Scientist: The target is a bacterial DUF4258 domain-containing protein: MFQRRISMEDIRRVLETGEVIEEYPDDTPYPSRLILGWNGTKPLHVVIADNNEDKETIIITAYEPNQNEWESGFKRRKLE

The starting antibody Fv, numbered sequentially along each chain, is: VH: QVQLKESGPGILQPSQTLSLTCSFSGFSPKKRFEIDSWIRQPSGKGLEWLAHIFWNDVEDYNPSLKSRLKISKDTSNNQVFLKITSVDTADTATYYCVQAMGIYWGQGTSVTVSS VL: DIVLTQSPGSLAVSLGQRATISCRASESDDEWFSVISHWYQQKPGQPPKLLIYRLSKLQSGIPDRFSGSGSRTDFTLTINPVEADDVATYYCQQQFFDFITFGAGTKLEIK

Here is the predicted structure of the unmutated complex.
């Protein structure tokens, strides 16, 4: 990631072993998902869209979730 | 039917802050992964991406302009905002809001930074 | 850090003929990385309009005389046959998840 210090290897690991914590089946142009994974103790969120017609996954964004916005474990926003 | 409309000051003087608003309608009010972007175009020139913001408030900026840009949104009023600080004549352009990865564009708002 | 080189800068084509516009990315070495490549048409006084998304997919409502092909580093827009309504400037775009870049544009004219 050019602007964030998250490697492509980290993203691939999250996609392979991470946990889907939110789904948005009505997103356009494709359904989208939020995946939680970890680099050691560092939480990572990866947002993907699935193009089931072409069987490809599109990486929308990846970031380290903010402790001020997320509950411990980084699966729920604090205001929920 | 999705509609986007930009609004801005029209004319500014150098050193002022440019504030732009995109108002949109026709999208579902539910949570979704949505990317709201700002793109500008000086008269007779090409397109330049400025910033985008995701539904989860992640922000990305054009690195060459990042120190002067701030994108934000007001989901309850279906609005996205862009601020550009310390404007000069190089910021004279038509400014577009863009959604759904380039499917929806507003008509653009013309901004002139006069000397 | 990725630069899109769009060629030619302008193109004059007779009605009924084929127009081909090329876009070349300066660097793309990540085959797992989903790079989103688009083509836009822009007429004077109007916003850009999406023609081709994801290299080769025709956007809804666009005539099938527009087509896209190529790879992540070298992709083309073809207009065949060219019609009078196609007078416009055409832009290629690439989107990485945290960065978007455009080609400089190609003006298409009828000769």
């Amino acid at each position: 990631m050019f602007q964030r210090r998250i490697s492509m290897e980290d993203i691939r690991r999250v996609l392979e072993t991470g946990e889907v914590i939110e789904e948005y089946p009505d997103d356009t142009p494709y359904p989208s998902r939020l995946i939680l994974g970890w680099n050691g103790t560092k939480p990572l969120h990866v947002v993907i869209a699935d193009n089931n017609e072409d069987k490809e996954t599109i990486i929308i964004t990846a970031y380290e979730p903010n402790q001020n916005e997320w509950e411990s474990g980084f699966k729920r926003r604090k205001l929920e | 039917q999705v509609q986007l409309k930009e609004s801005g000051p029209g004319i500014l003087q150098p050193s002022q802050t440019l504030s732009l608003t995109c108002s949109f309608s026709g999208f579902s009010p539910k949570k979704r992964f949505e990317i709201d972007s700002w793109i500008r175009q000086p008269s007779g020139k090409g397109l330049e991406w400025l910033a985008h913001i995701f539904w989860n408030d992640v922000e990305d900026y054009n690195p060459s302009l990042k120190s002067r840009l701030k994108i934000s949104k007001d989901t309850s009023n279906n609005q996205v905002f862009l601020k550009i600080t310390s404007v000069d004549t190089a910021d004279t352009a038509t400014y577009y809001c863009v959604q759904a990865m380039g499917i929806y564009w507003g008509q653009g708002t013309s901004v002139t930074v006069s000397s | 850090d990725i630069v899109l080189t769009q060629s030619p800068g302008s193109l004059a084509v007779s009605l009924g003929q084929r127009a081909t516009i090329s876009c070349r990315a300066s660097e793309s070495d990540d085959e797992w990385f989903s790079v989103i490549s688009h083509w836009y048409q822009q007429k004077p006084g109007q916003p850009p309009k999406l023609l081709i998304y994801r290299l080769s997919k025709l956007q809804s409502g666009i005539p099938d005389r527009f087509s896209g092909s190529g790879s992540r580093t070298d992709f083309t827009l073809t207009i065949n046959p060219v019609e009078a309504d196609d007078v416009a400037t055409y832009y290629c775009q690439q989107q990485f998840f945290d960065f978007i870049t455009f080609g400089a544009g190609t003006k298409l004219e009828i000769k």

Colleague: All structures and binding outcomes here are computed predictions, not assay results.

Scientist: How would you categorise heavy F54Y + light W32L?

Colleague: Affinity-neutral, as predicted. In CDR-H2, tyrosine keeps phenylalanine's contact with target T61 but loses I60. In CDR-L1, tryptophan only grazes target R12, so leucine has little to lose.

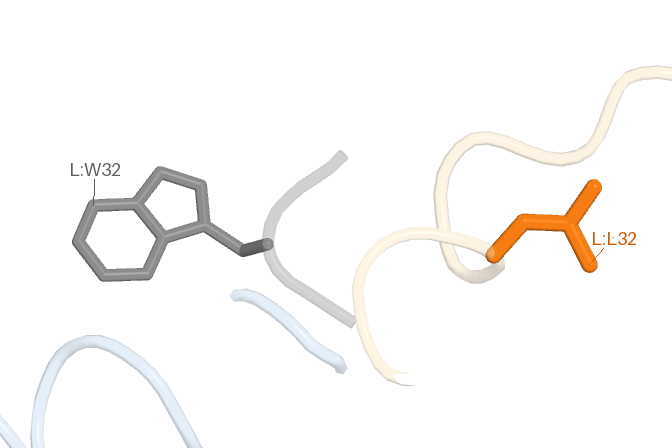
Light W32L, with no target residue near enough to draw; close-ups show old side chains gray, new ones orange and target residues blue. Dashes in these pictures mark polar contacts in a single prediction; the discussion ignores those that don't recur across predictions.

Scientist: Is heavy K31R + Y61M with light R54P + D98S likely to gain or lose affinity?

Colleague: Likely neither. In CDR-L2, proline still touches target Y30 but lacks arginine's hydrogen bond to it and salt bridges to target D54 and E56. Heavy M61 and light S98 lose hydrogen bonds to target Q3, while heavy R31 merely brushes target D27 and T28. New packing against target P29 and M8 may compensate.

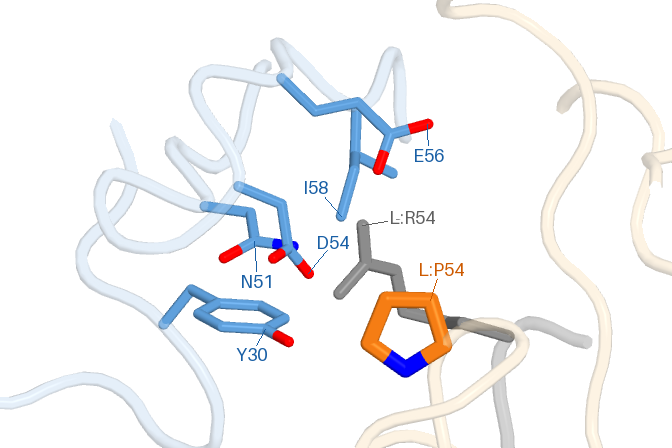
Light R54P beside target Y30, D54 and E56.

Scientist: Is binding diminished by heavy F33I + F54L?

Colleague: No, it is predicted to hold. Heavy F33, in CDR-H1, lies against target Y24, D27, S32 and V47, whereas isoleucine makes no lasting contact. Leucine keeps only target T61. The contacts don't explain why this costs so little.

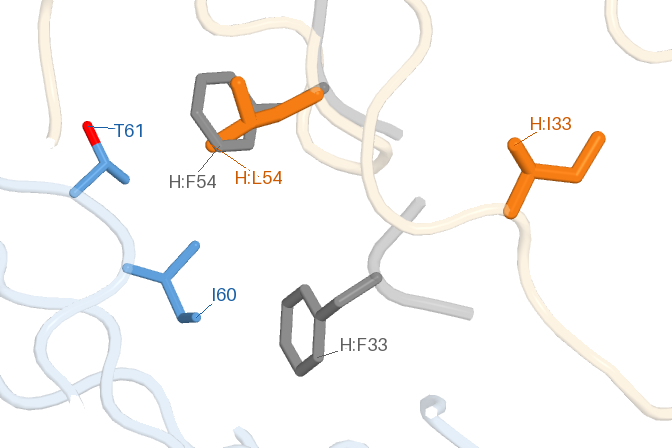
Heavy F33I + F54L, with target I60 and T61.

Scientist: Should I expect heavy D60S with light S34T + K57L + F97V to change binding?

Colleague: Yes, for the worse, in the prediction. The mutations remove charges that pair heavy D60 with target R4 and light K57 with target D54, and the light F97 ring that meets target T61. The mutant has no reliable pose, so the cause is uncertain.

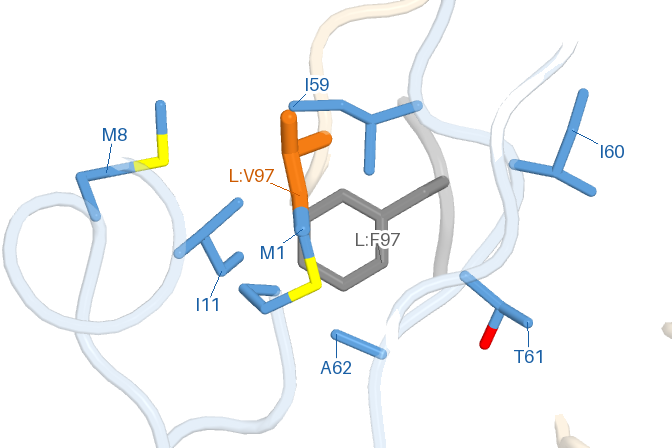
Light F97V amid target M8, I11, I59 and T61.

Scientist: Is heavy F54L + light K57R going to bind worse?

Colleague: No, about equally, as modelled. The pose shifts and leucine just skims target T61. Arginine pairs with target E53 instead of D54, so retaining the positive charge plausibly suits this acidic loop.

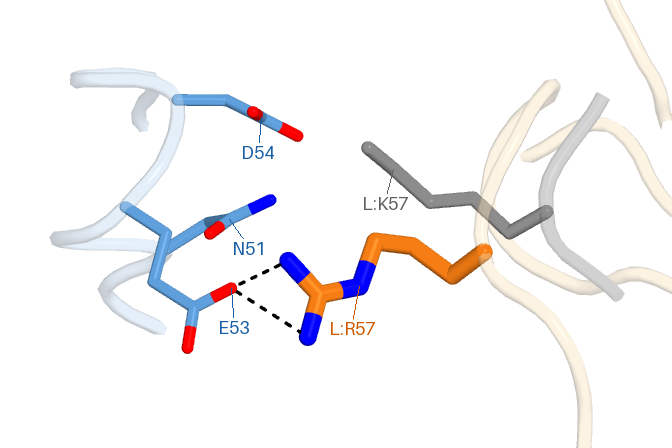
Light K57R near target E53 and D54.

Scientist: Which category fits heavy E34G + N56W?

Colleague: Predicted affinity-enhancing, making it the baseline. In CDR-H2, asparagine hydrogen-bonds to target Y63; tryptophan instead bonds to target Y24 and covers it and V47, probably burying more nonpolar surface. Glycine removes an unengaged acid near target D27. Either mutation could be responsible.

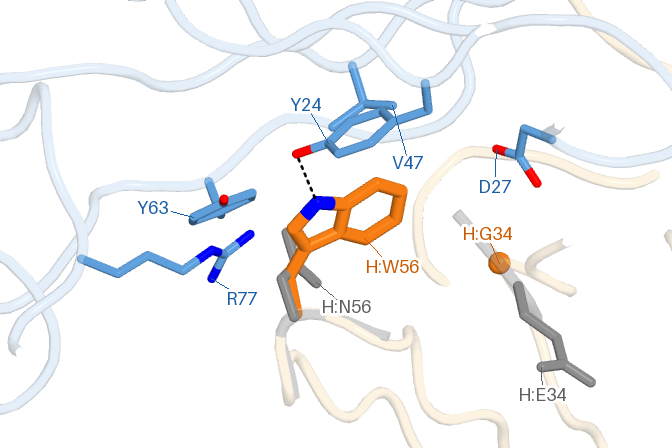
Heavy E34G + N56W, with target Y24, D27, V47 and Y63.

Scientist: Would heavy F54S + light D30M gain or lose affinity?

Colleague: Predicted affinity holds. Serine gives up most of the ring's contact with target I60 and T61, and methionine loses aspartate's contact with target M8. A new hydrogen bond from light S34 to target E56 may help offset this.

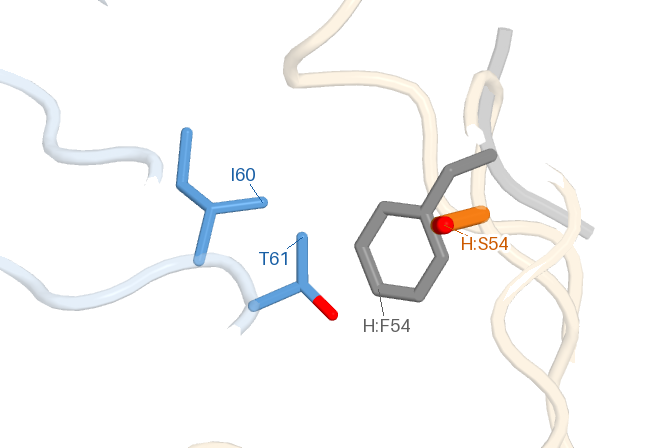
Heavy F54S beside target I60 and T61.

Scientist: Does heavy R32T + light S34G diminish binding?

Colleague: No, predicted binding is enhanced, and this becomes the baseline. Serine only grazes target I58 and I59, whereas glycine forms a backbone-to-backbone hydrogen bond with T57, perhaps because it can approach the strand closely. Threonine, like arginine, hardly engages target D27. The pose also shifts, taking heavy W56 off target Y24, so credit is hard to assign.

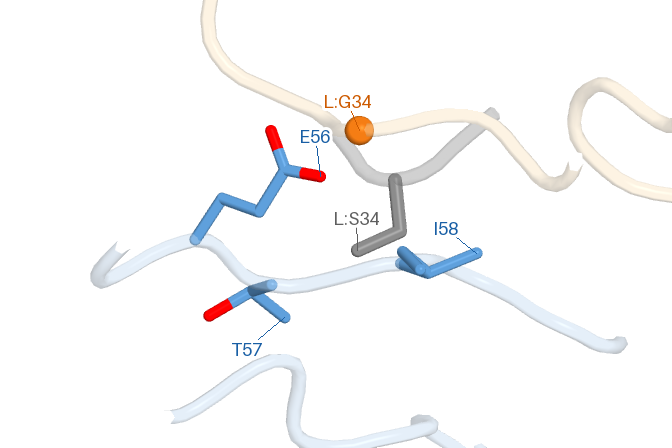
Light S34G alongside target E56, T57 and I58.

Scientist: Should light D30E + Y53R leave binding intact?

Colleague: No, it is expected to worsen. Glutamate loosens the contact with target M8. Arginine, replacing a framework tyrosine near target P29, hydrogen-bonds to target Y30, but the pose moves and light G34 loses its backbone bond, possibly the greater cost.

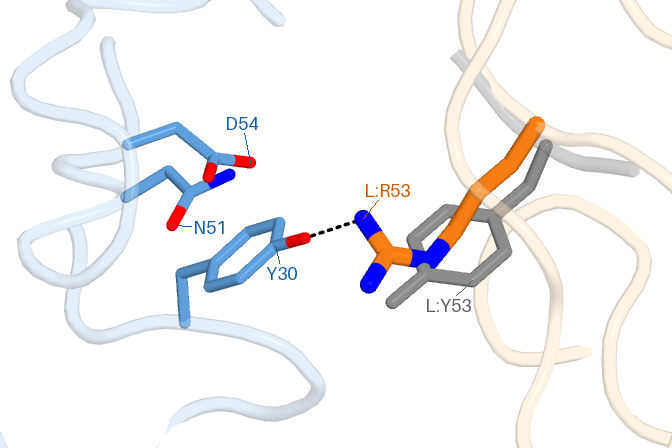
Light Y53R near target Y30, N51 and D54.

Scientist: Will heavy D57N + light W32F bind worse?

Colleague: No, about equally in the prediction. Asparagine replaces a like-charge encounter with target E69 by a hydrogen bond, while the smaller ring makes less contact with target R12. These effects may cancel.

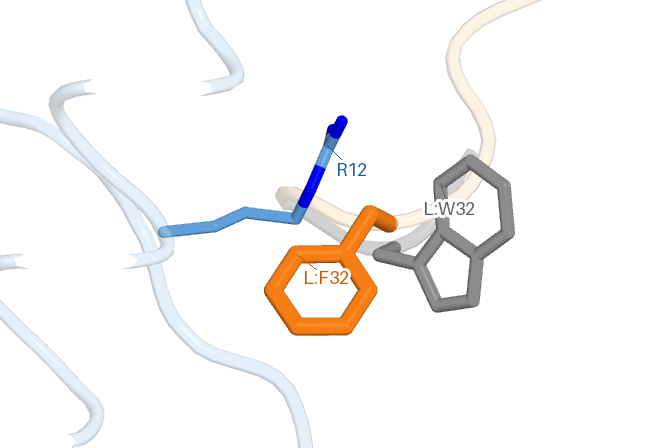
Light W32F beside target R12.

Scientist: How do you categorise heavy F54L + light W32F?

Colleague: Computed to be affinity-neutral. Leucine trades target I60 for Y63 and keeps T61. Phenylalanine only brushes target R12, where tryptophan sits more snugly. The baseline stays.

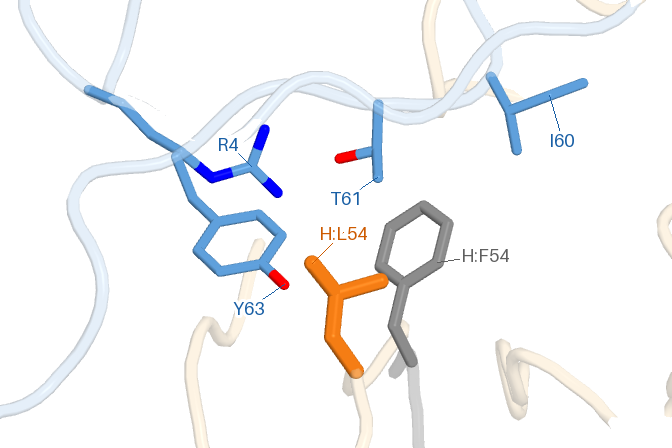
Heavy F54L with target I60, T61 and Y63.

Scientist: Is a gain or loss likely for heavy V58I + light D30E?

Colleague: Likely neither. Each adds a carbon and keeps its partner, target Y63 and M8 respectively. That suggests light Y53R drove the earlier decline involving light D30E.

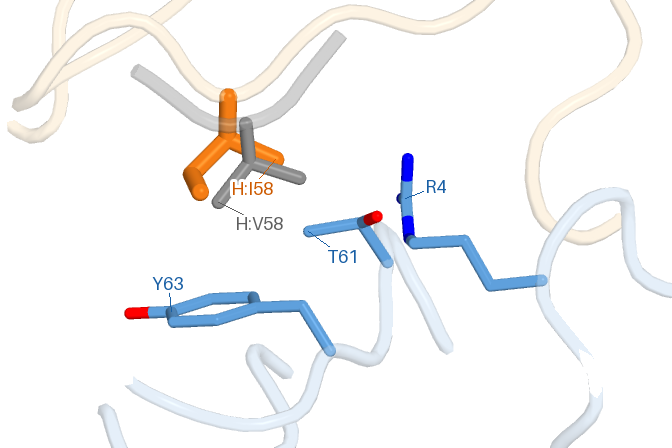
Heavy V58I near target R4, T61 and Y63.

Scientist: Is binding diminished with heavy W56F + light F97E?

Colleague: Yes, predicted binding falls. Heavy F56 keeps target R77 and adds Y24. In CDR-L3, light F97 nestles against target I11, I59 and A62; glutamate leaves them for M8 and a hydrogen bond to M1's backbone. A charge probably suits that nonpolar patch poorly, though neither mutation is isolated.

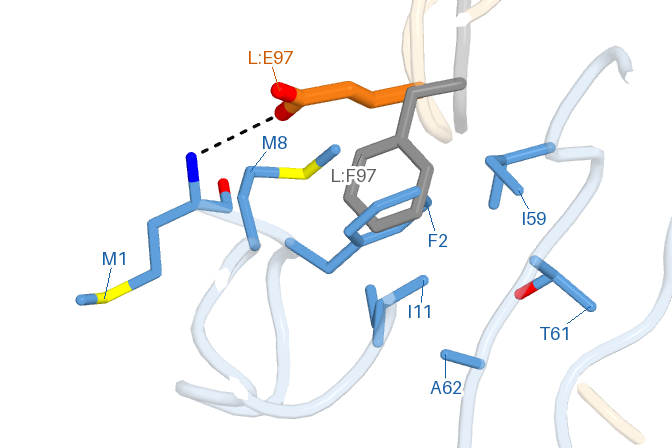
Light F97E amid target M1, M8, I11 and I59.

Scientist: Should I expect heavy F33A + I35K with light S37R + F97A to change binding?

Colleague: Yes, for the better, as modelled, so it is the new baseline. Light A97 exchanges the ring's contacts for target M1 and F2 and a backbone hydrogen bond with I59. Heavy K35, unlike isoleucine, reaches target I60 and bonds to its backbone. Heavy A33 sheds target V47 and T61 but keeps Y24 and D27, and light position 37 remains unengaged. Removing bulk may let the backbones meet, but the credit belongs to the set.

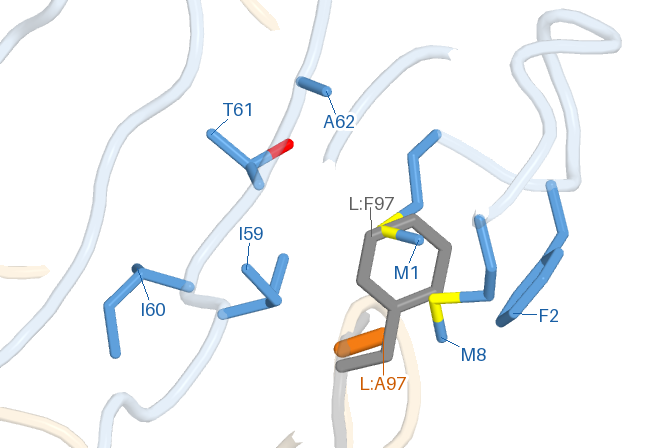
Light F97A with target M1, F2 and I59.

Scientist: Is heavy F54L + light R54W going to bind worse?

Colleague: No, predicted binding is similar. Tryptophan forfeits arginine's salt bridge to target E53 and hydrogen bond to P29, but spreads onto A49, N51 and I58, apparently an even trade. Leucine loosens contact with target I60 and T61.

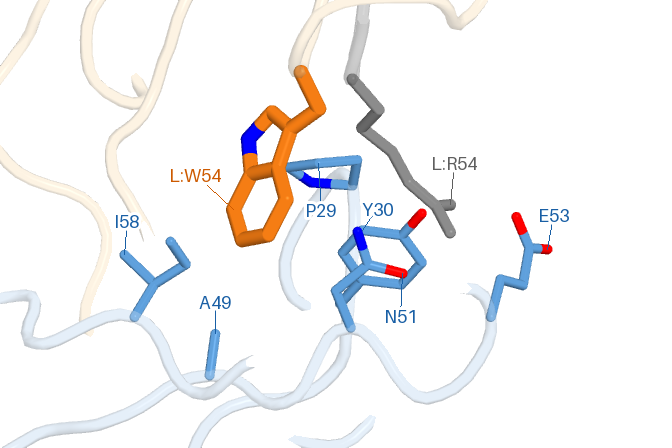
Light R54W against target P29, Y30, A49, N51 and I58.

Scientist: Which category fits light G34T + I36V?

Colleague: Predicted affinity-reducing. Threonine touches target I58 but loses glycine's backbone bond to T57, perhaps because its branched side chain obstructs the approach. The shorter valine loses target P29, Y30 and I58. Either loss could matter.

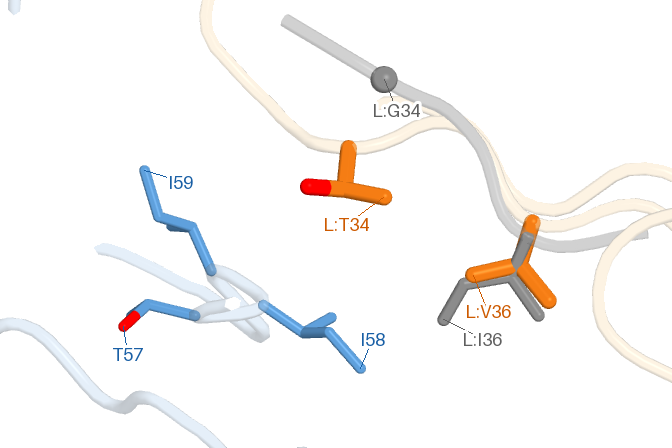
Light G34T + I36V beside target T57, I58 and I59.

Scientist: On this baseline, would heavy F54L + light W32F gain or lose affinity?

Colleague: It is predicted to gain, and is carried forward. Phenylalanine preserves the contact with target R12, leucine only skims target V47 and T61, and light D98 gains a hydrogen bond to T61. The same pair is neutral on the previous baseline, so the benefit seems to depend on the surrounding mutations.

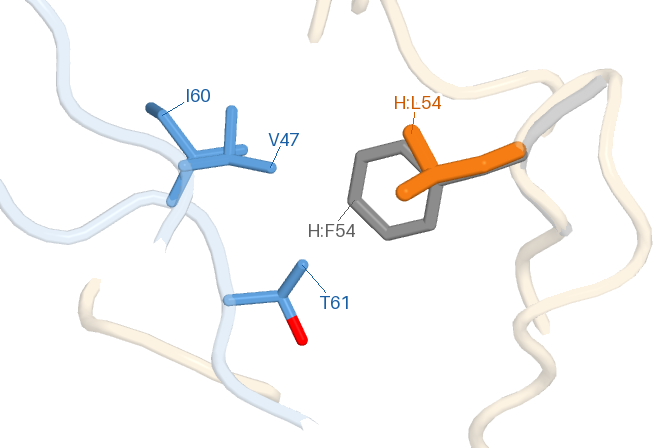
Heavy F54L near target V47, I60 and T61.

Scientist: Which design is best overall?

Colleague: That last mutant, predicted to bind far better than the start, with a confidently modelled interface. It carries heavy R32T + F33A + E34G + I35K + F54L + N56W and light W32F + S34G + S37R + F97A.

Its sequence is: VH: QVQLKESGPGILQPSQTLSLTCSFSGFSPKKTAGKDSWIRQPSGKGLEWLAHILWWDVEDYNPSLKSRLKISKDTSNNQVFLKITSVDTADTATYYCVQAMGIYWGQGTSVTVSS VL: DIVLTQSPGSLAVSLGQRATISCRASESDDEFFGVIRHWYQQKPGQPPKLLIYRLSKLQSGIPDRFSGSGSRTDFTLTINPVEADDVATYYCQQQFADFITFGAGTKLEIK

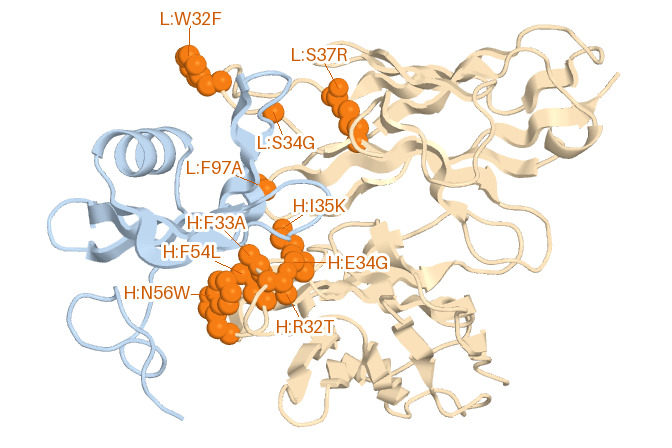
The final complex, target pale blue and binder pale orange, with side chains that differ from the start as orange spheres.

Scientist: What does this target want from a binder?

Colleague: The predictions favor hydrogen bonds to the backbone of target T57, I59 and I60, made by small light G34 and A97 and long heavy K35. Nonpolar side chains surround them: light F33 on the target's M8-to-L15 helix, light I36 on target P29, Y30 and I58, and heavy W56 on target Y24, Y63 and R77. Acidic heavy D60 and light D98 meet target R4, while basic light R54 and K57 meet target E53, though light position 54 tolerates uncharged replacements. Heavy position 54 needs no ring.

With the caveat that these mutations come in combinations, the predictions favor avoiding an acid at light 97, arginine at light 53, and a branched residue at light 34 together with a shortened one at light 36.